# Side-chain changes in a minibinder against a Bacillota transcriptional regulator

The target is a transcriptional regulatory protein from Bacillota.

Target sequence: MIKVMIVEDDPMVAQLNRQYVEQVNGFHISGMAASADQAIDLLATKEIDLVLLDIHMPGLNGIDFLRWVREQKQELDVILITAASEIVQIQRALRLGAVDYLIKPFEFSRFQEALTQYQTNYDKLRDKKQITQQELDYLLHRKNMVGAVPANLPALPKGLTKNTLHTINEVIRLNEMKTFSTDELAKAVNISRVSVRKYLKFLSEIDYLEEDLIYGVGRPIYQYRLNKEGSQQLDSYL

Starting sequence of the 78-residue minibinder: MSRRRFERLTKREQIRYYARSFGDWLAQVLAELAAEFGREAERSGDLEALEAEYRAEMARQVRLFGEVLMRLVEEVLA

The two are predicted to dock like this:
Amino acid sequence: MIKVMIVEDDPMVAQLNRQYVEQVNGFHISGMAASADQAIDLLATKEIDLVLLDIHMPGLNGIDFLRWVREQKQELDVILITAASEIVQIQRALRLGAVDYLIKPFEFSRFQEALTQYQTNYDKLRDKKQITQQELDYLLHRKNMVGAVPANLPALPKGLTKNTLHTINEVIRLNEMKTFSTDELAKAVNISRVSVRKYLKFLSEIDYLEEDLIYGVGRPIYQYRLNKEGSQQLDSYL
Amino acid sequence: MSRRRFERLTKREQIRYYARSFGDWLAQVLAELAAEFGREAERSGDLEALEAEYRAEMARQVRLFGEVLMRLVEEVLA
Repeated sequence: MIKVMIVEDDPMVAQLNRQYVEQVNGFHISGMAASADQAIDLLATKEIDLVLLDIHMPGLNGIDFLRWVREQKQELDVILITAASEIVQIQRALRLGAVDYLIKPFEFSRFQEALTQYQTNYDKLRDKKQITQQELDYLLHRKNMVGAVPANLPALPKGLTKNTLHTINEVIRLNEMKTFSTDELAKAVNISRVSVRKYLKFLSEIDYLEEDLIYGVGRPIYQYRLNKEGSQQLDSYL
Repeated sequence: MSRRRFERLTKREQIRYYARSFGDWLAQVLAELAAEFGREAERSGDLEALEAEYRAEMARQVRLFGEVLMRLVEEVLA
């Protein structure tokens, strides 16, 4: 059982999060704190594996709490629960080692996905004395995803589907190292340019593709190519 | 609302706060799902399947909201 503490000042959000955690197998609520000071007190008396942390709290904020946790050299994992307007604070918390984030308001399915993915990684690492290269690459791929794109925070942006993303990726991979335009990809996958452009924007935002604006005769044209440094970042979306 | 202020409320006031706050949360979630459906519907090759998927998700959200809210109301009344 993964021991969870909720740090949230708003009673409604705190109770919603508690009820959501109780519906996910393998998790147990071990504490609830309405402030960083209460959270620090609970950590002194309770065994906690995971904290669901609201960055935006009156008084002592969640970033200060997270920094304090890291200074104590605690192996405490943190998932952020925050408002969309907190982009700078989200980036700071990710640099302090937060493992995931949820933007309020969120659906239970997104909450369940975050906990379930955390549990999968927790179980894989808990019982192993050694790790394979493939397992390490998977974990690092997920870490890069968490820190890569703050502007669009669901696992797959709205309006995109796994099936279409898979089709687009297959064609991109078949073209190897070639550059391509939106029109070229749309014709190759037989999907509208509007739809393909949304996928290309997403793939560029996660650094899977490099995007260049090419000036020539007529209207400037966006061109795309695989980014060798980001080639693994798509795997968790498929 | 802060936890300190919430704890000073009567049980009736706490229930009213939960009902309103959960209602506002649900309304925002449903509005976002509806907007997402509208955006995907413009590009879908199978509109009926897409609609069924979003209908099921909206129904799940409403059912979960009701269950969570009622459980919290029971806890306030206990």

The site on the target includes a helical stretch from Pro11 to Gln23, the neighboring loop residues Asp9, Asp10 and Ala34, and a loop from Lys104 to Glu107 that enters a helix at Phe108. All structures and effects on binding here are computed rather than measured.

## Design 1

Binder Tyr17 hydrogen-bonds to target Asp10 and rests against Met12. Is changing tyrosine 17 to arginine expected to increase affinity?

Prediction: No; a decrease is expected. No reliable pose emerges, so the loss of the ring's contacts is only a possible cause.

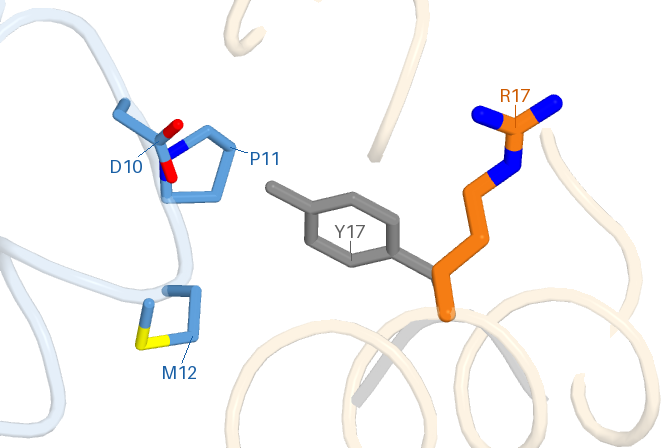
Tyrosine 17 to arginine, overlaid on the earlier pose, with the old side chain gray, the new one orange, and target Asp10, Pro11 and Met12 blue. Each close-up shows one of several predicted models, with close polar atoms joined by dashes; the discussion ignores those that don't recur across predictions.

## Design 2

Suppose the budget covers only variants that improve binding. Does changing the same tyrosine 17 to isoleucine qualify?

Prediction: It doesn't; computed binding drops sharply. The pose is again uncertain, but isoleucine has no hydroxyl to offer target Asp10, which may contribute.

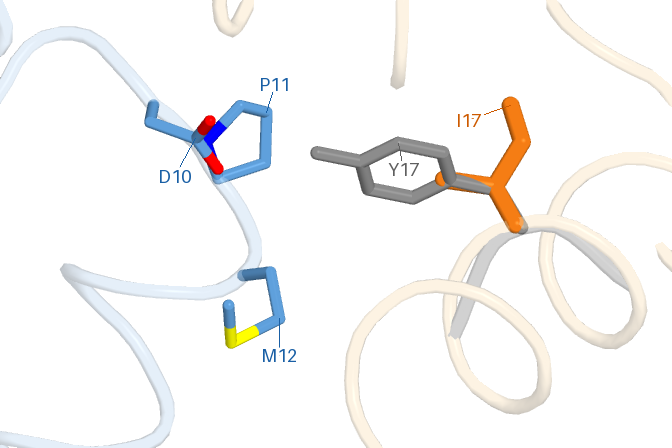
Tyrosine 17 to isoleucine, overlaid on the earlier pose near target Asp10, Pro11 and Met12.

## Design 3

Binder Arg71 lies against target Gln19 and hydrogen-bonds to it. Is the arginine 71 to glutamate variant predicted to bind more strongly?

Prediction: No, it appears comparable, and the start remains the running best. Glutamate also bonds to Gln19, which may explain why reversing the charge is tolerated.

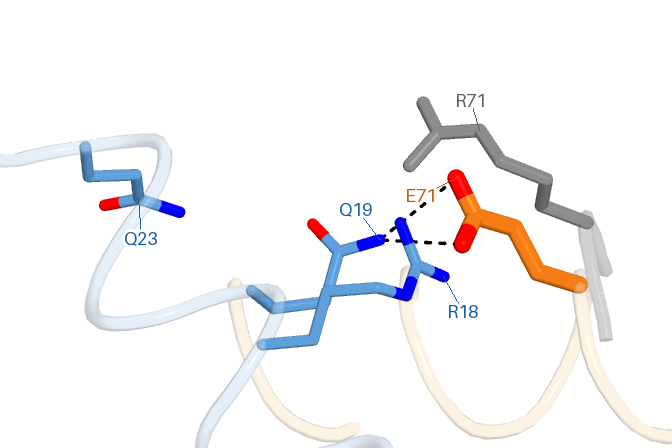
Arginine 71 to glutamate, with target Arg18, Gln19 and Gln23.

## Design 4

Binder Glu57, on helix 3, sits near the like charge of target Glu107. Is glutamate 57 to arginine beneficial, detrimental or neutral?

Prediction: Strongly beneficial, and this becomes the running best. Arg57 forms a salt bridge with Glu107, probably turning repulsion into attraction. The pose also shifts, with binder Gln61 gaining a hydrogen bond to target Tyr20 and binder Leu64 meeting target Gln23.

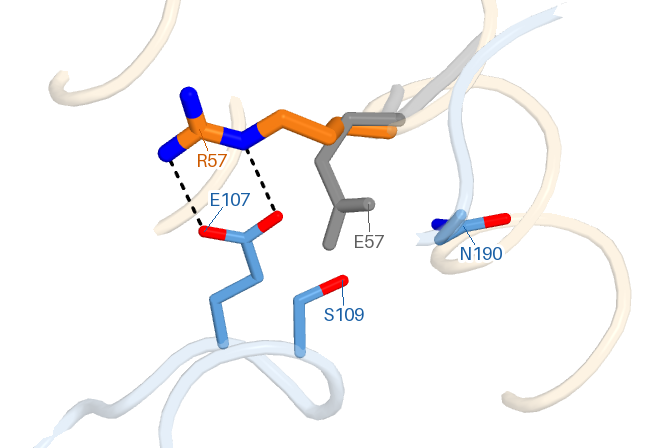
Glutamate 57 to arginine in the new pose, with target Glu107, Ser109 and Asn190.

## Design 5

In the running best, binder Glu32 and Phe65 make no lasting target contact. Are glutamate 32 to glutamine and phenylalanine 65 to valine together expected to raise affinity?

Prediction: Yes, an increase is expected, and both carry forward. Gln32 grazes target Pro105, and Val65 grazes target Tyr20. Binder Val68 gains contact with target Leu16, while some hydrogen bonds disappear elsewhere. The contacts offer no clear explanation, and neither change can be credited alone.

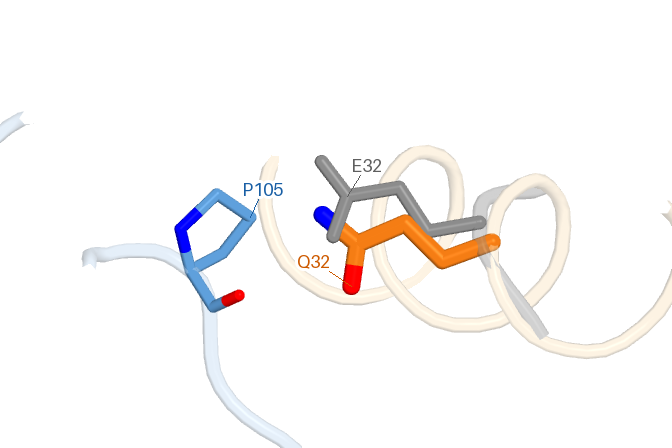
Glutamate 32 to glutamine, with target Pro105.

## Design 6

Binder Phe6 rests on target Pro11, and binder Gln28 on target Pro105. If only improvements are funded, does phenylalanine 6 to arginine with glutamine 28 to leucine qualify?

Prediction: It doesn't; modelled binding goes down. Both proline contacts persist, but the pose shifts and binder Arg3 loses its hold on target Asp9 and Ala34. Helix 1 may be less well seated, though either change could be responsible.

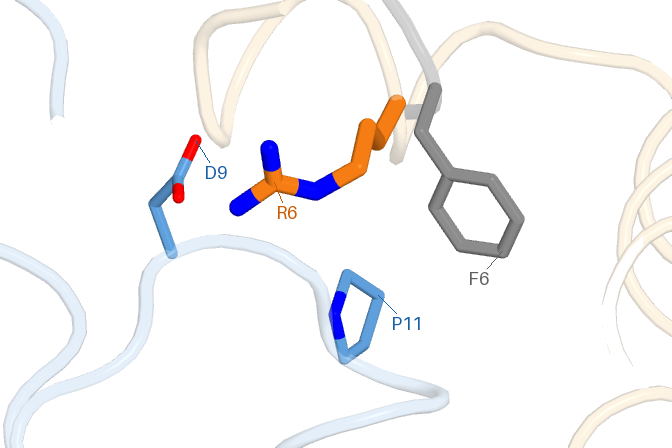
Phenylalanine 6 to arginine in the new pose, with target Asp9 and Pro11.

## Design 7

Binder Gln61 touches target Glu107 and hydrogen-bonds to the backbone of Phe108. Is the glutamine 61 to isoleucine variant predicted to bind more strongly?

Prediction: No, it appears to bind far more weakly. Its placement is uncertain, but an isoleucine side chain cannot make that hydrogen bond, a plausible cause.

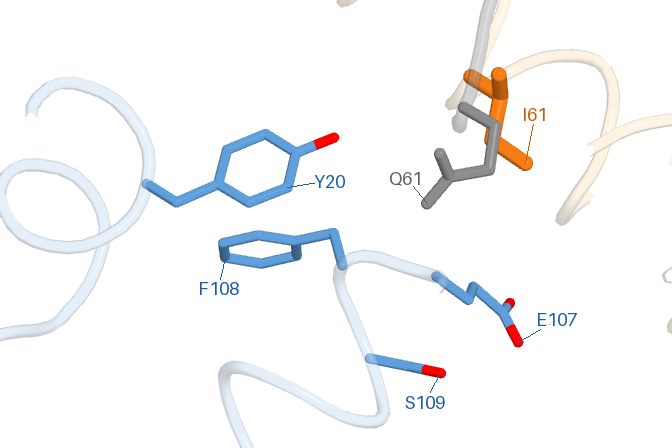
Glutamine 61 to isoleucine, overlaid on the earlier pose near target Tyr20, Glu107, Phe108 and Ser109.

## Design 8

Binder Leu72, late in helix 3, lies against target Gln15. Which label fits leucine 72 to alanine: beneficial, detrimental or neutral?

Prediction: Beneficial, so Ala72 joins the running best. It still touches Gln15, while binder Tyr18 gains contact with target Pro11 and Gln15, and binder Arg3 with Pro11. Binder Tyr17 leaves target Met12. The smaller side chain may let its neighbors settle closer.

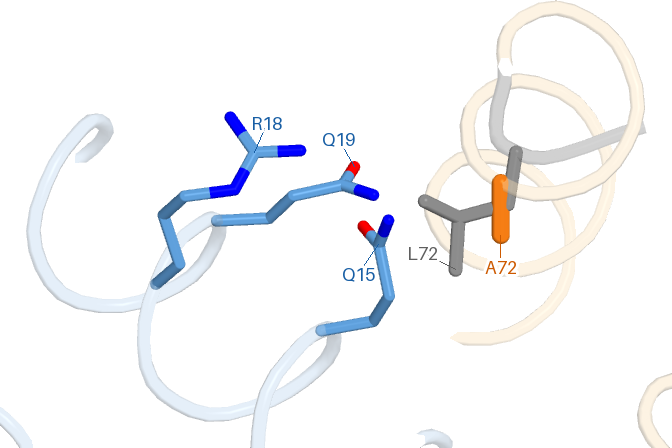
Leucine 72 to alanine, with target Gln15, Arg18 and Gln19.

## Design 9

Binder Ser21 touches target Met12, while binder Gln61 engages target Glu107 and the Phe108 backbone. Should serine 21 to tyrosine with glutamine 61 to phenylalanine increase affinity?

Prediction: No; a large decrease is expected. Tyr21 reaches target Met12 and Val13, and Phe61 touches Glu107 but lacks the backbone bond. Binder Tyr17 also loses its bond to target Asp10. As in design 7, losing Gln61 may be costly, though its share is not isolated here.

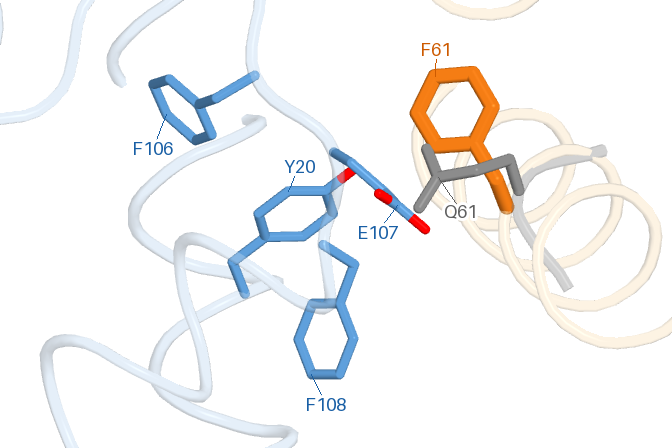
Glutamine 61 to phenylalanine, with target Tyr20, Phe106, Glu107 and Phe108.

## Design 10

Binder Val29 sits against target Pro105 and Glu107, and binder Arg57 pairs with that glutamate. Does valine 29 to serine with arginine 57 to glycine merit a budget reserved for improvements?

Prediction: It doesn't; computed binding falls. Ser29 only brushes target Pro105 and Phe106, Gly57 has no stable contact, and binder Glu36 now lies near target Glu107. Poorer charge pairing and looser packing may both contribute.

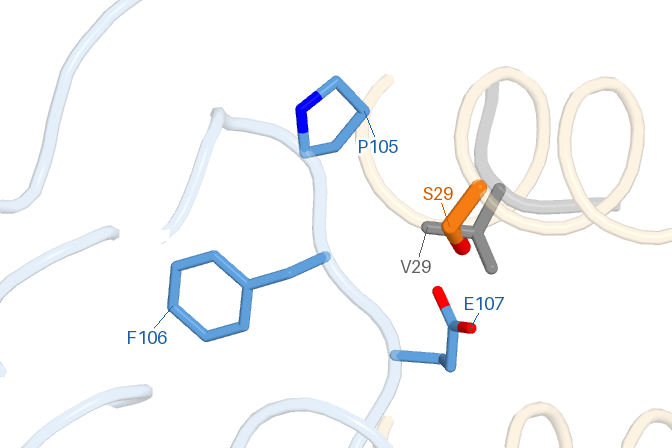
Valine 29 to serine, with target Pro105, Phe106 and Glu107.

## Design 11

Binder Val68 nestles among target Leu16, Gln19 and Tyr20, its backbone hydrogen-bonding to Gln19. Is the valine 68 to tyrosine variant predicted to bind more tightly?

Prediction: No, it appears to bind more weakly. Tyr68 gains a hydrogen bond to target Gln23 but leaves Leu16, and binder Arg71 loses a salt bridge to target Glu22. The ring may be too large for valine's niche.

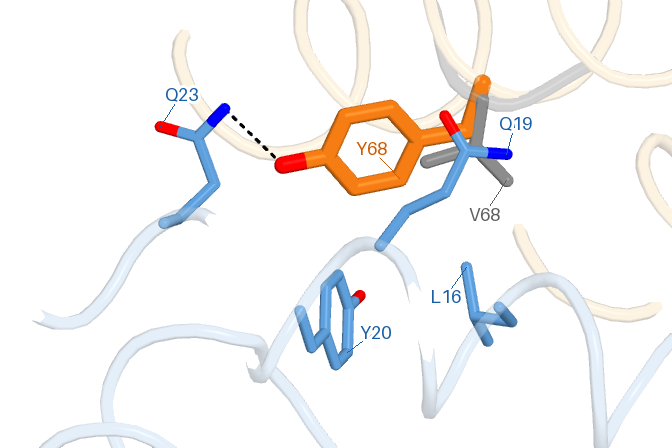
Valine 68 to tyrosine, with target Leu16, Gln19, Tyr20 and Gln23.

## Design 12

Binder Ala72 touches target Gln15. Is alanine 72 to phenylalanine beneficial, detrimental or neutral?

Prediction: Strongly detrimental. Phe72 still meets Gln15, but binder Arg3, Val68 and Arg71 lose packing against target Pro11, Tyr20 and Gln19, respectively. Together with design 8, this suggests that bulk here disturbs the wider fit.

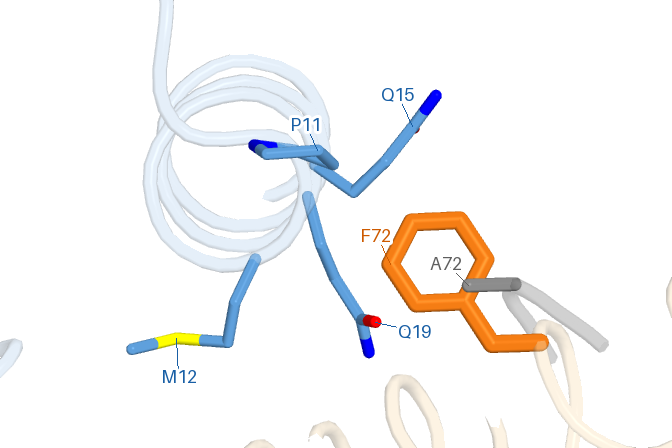
Alanine 72 to phenylalanine, with target Pro11, Met12, Gln15 and Gln19.

## Design 13

In the running best, binder Tyr17 contacts only target Asp10, through a hydrogen bond. Is tyrosine 17 to arginine expected to raise affinity in this setting?

Prediction: No; a decrease is expected. Arg17 skims target Met12 and forms no salt bridge with Asp10. An opposite charge apparently cannot replace a well-placed hydroxyl here.

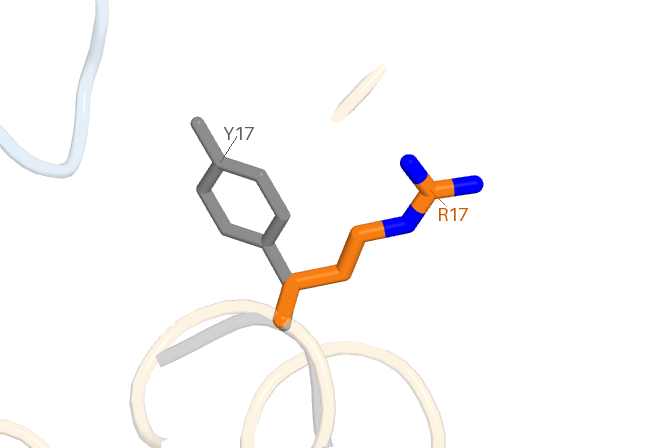
Tyrosine 17 to arginine, with no target residue near enough to draw.

## Design 14

Binder Arg60 leans on target Phe108. With funds only for stronger binders, does arginine 60 to lysine qualify?

Prediction: It doesn't; modelled binding is flat. Lys60 scarcely reaches Phe108, suggesting that this contact contributes little.

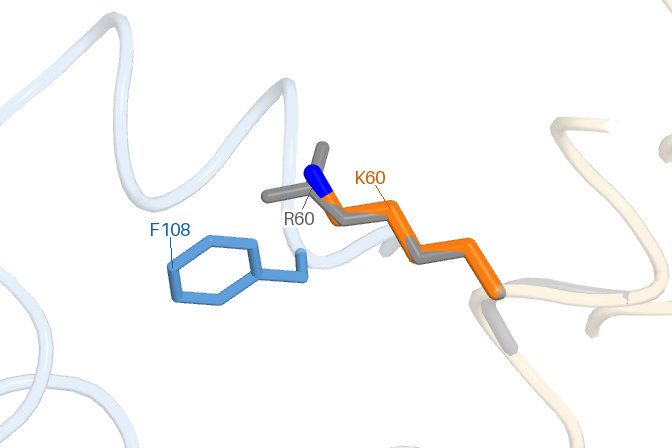
Arginine 60 to lysine, with target Phe108.

## Design 15

Binder Ala72 rests against target Gln15. Is the alanine 72 to threonine variant predicted to bind more strongly?

Prediction: No, it appears comparable. Thr72 keeps that contact and adds a hydrogen bond to target Gln19. Threonine seems small enough to fit, and its bond may merely replace one to water.

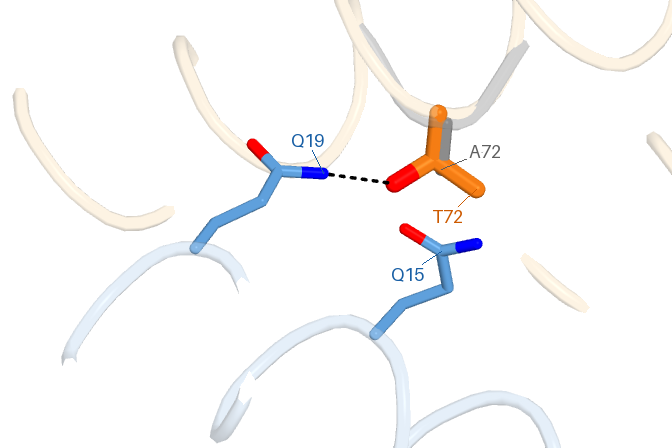
Alanine 72 to threonine, with target Gln15 and Gln19.

## Design 16

Binder Gln32 lightly touches target Pro105. Which label suits glutamine 32 to lysine: beneficial, detrimental or neutral?

Prediction: Neutral. Lys32 only brushes target Ile103 and Pro105, probably too peripherally for its charge to matter.

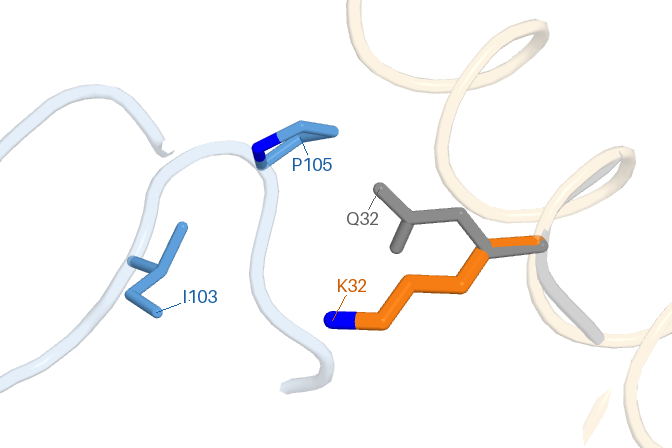
Glutamine 32 to lysine, with target Ile103 and Pro105.

## Design 17

Binder Arg60 contacts target Phe108, and binder Val68 contacts target Leu16, Gln19 and Tyr20. Should arginine 60 to glutamate with valine 68 to alanine increase affinity?

Prediction: No; essentially no change is expected. Glu60 stays on Phe108, and Ala68 on Leu16 and Gln19. Binder Gln61 and Leu64 pick up target Tyr20, perhaps compensating for the smaller alanine.

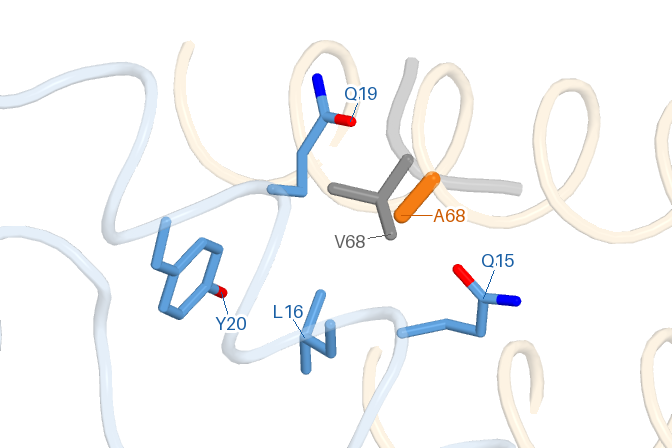
Valine 68 to alanine, with target Gln15, Leu16, Gln19 and Tyr20.

## Design 18

The running best still has Arg60 against target Phe108. Does arginine 60 to glutamine earn a place in an improvements-only budget?

Prediction: It doesn't; computed binding stays about level. Gln60 grazes target Phe108 and Ser109, again suggesting a tolerant position.

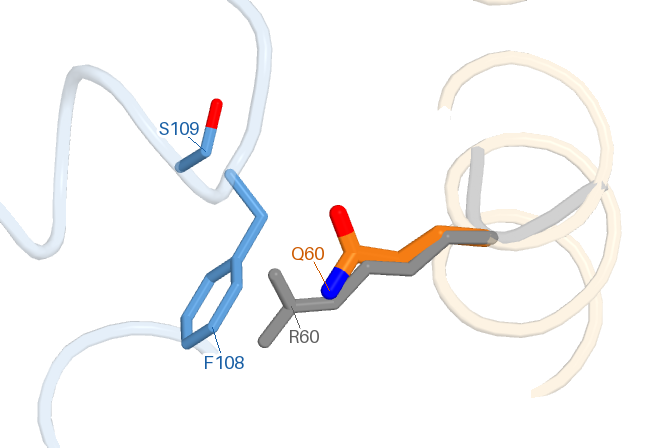
Arginine 60 to glutamine, with target Phe108 and Ser109.

## What this target wants from a binder

Design 8 is the best overall, with predicted binding far stronger than the start. It carries glutamate 32 to glutamine, glutamate 57 to arginine, phenylalanine 65 to valine and leucine 72 to alanine.

Final sequence: MSRRRFERLTKREQIRYYARSFGDWLAQVLAQLAAEFGREAERSGDLEALEAEYRARMARQVRLVGEVLMRAVEEVLA

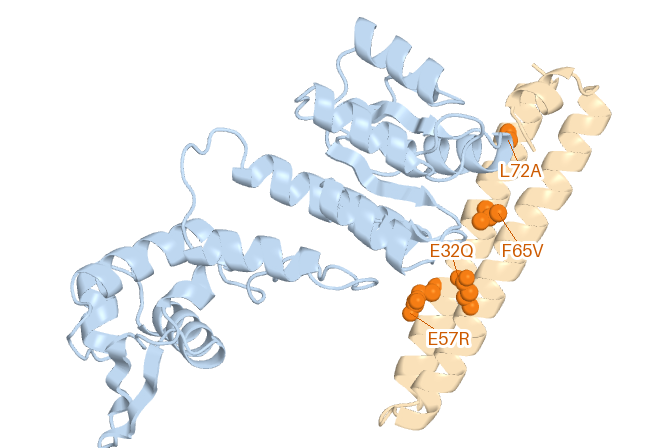
The final complex, with the target pale blue, the binder pale orange, and side chains that differ from the start as orange spheres.

In the confidently modelled interface, binder Tyr18, Phe22 and Trp25 cover target Met12, with Trp25 also spanning Leu16 and the loop from Lys104 to Phe106. These aromatic residues are never varied, so their importance is inferred from contacts alone.

Around this core, the predictions favor a binder with arginine at 57 to pair with target Glu107, glutamine at 61 to bond with the Phe108 backbone, and tyrosine at 17 to reach Asp10. They prefer a small residue at 72, alanine or threonine, and a compact one such as valine at 68. Position 60 tolerates varied polar side chains, and 32 accepts glutamine or lysine.

The predictions disfavor negative charge at binder position 57, hydrophobic replacements at 61, arginine or isoleucine at 17, and aromatic bulk at 68 or 72.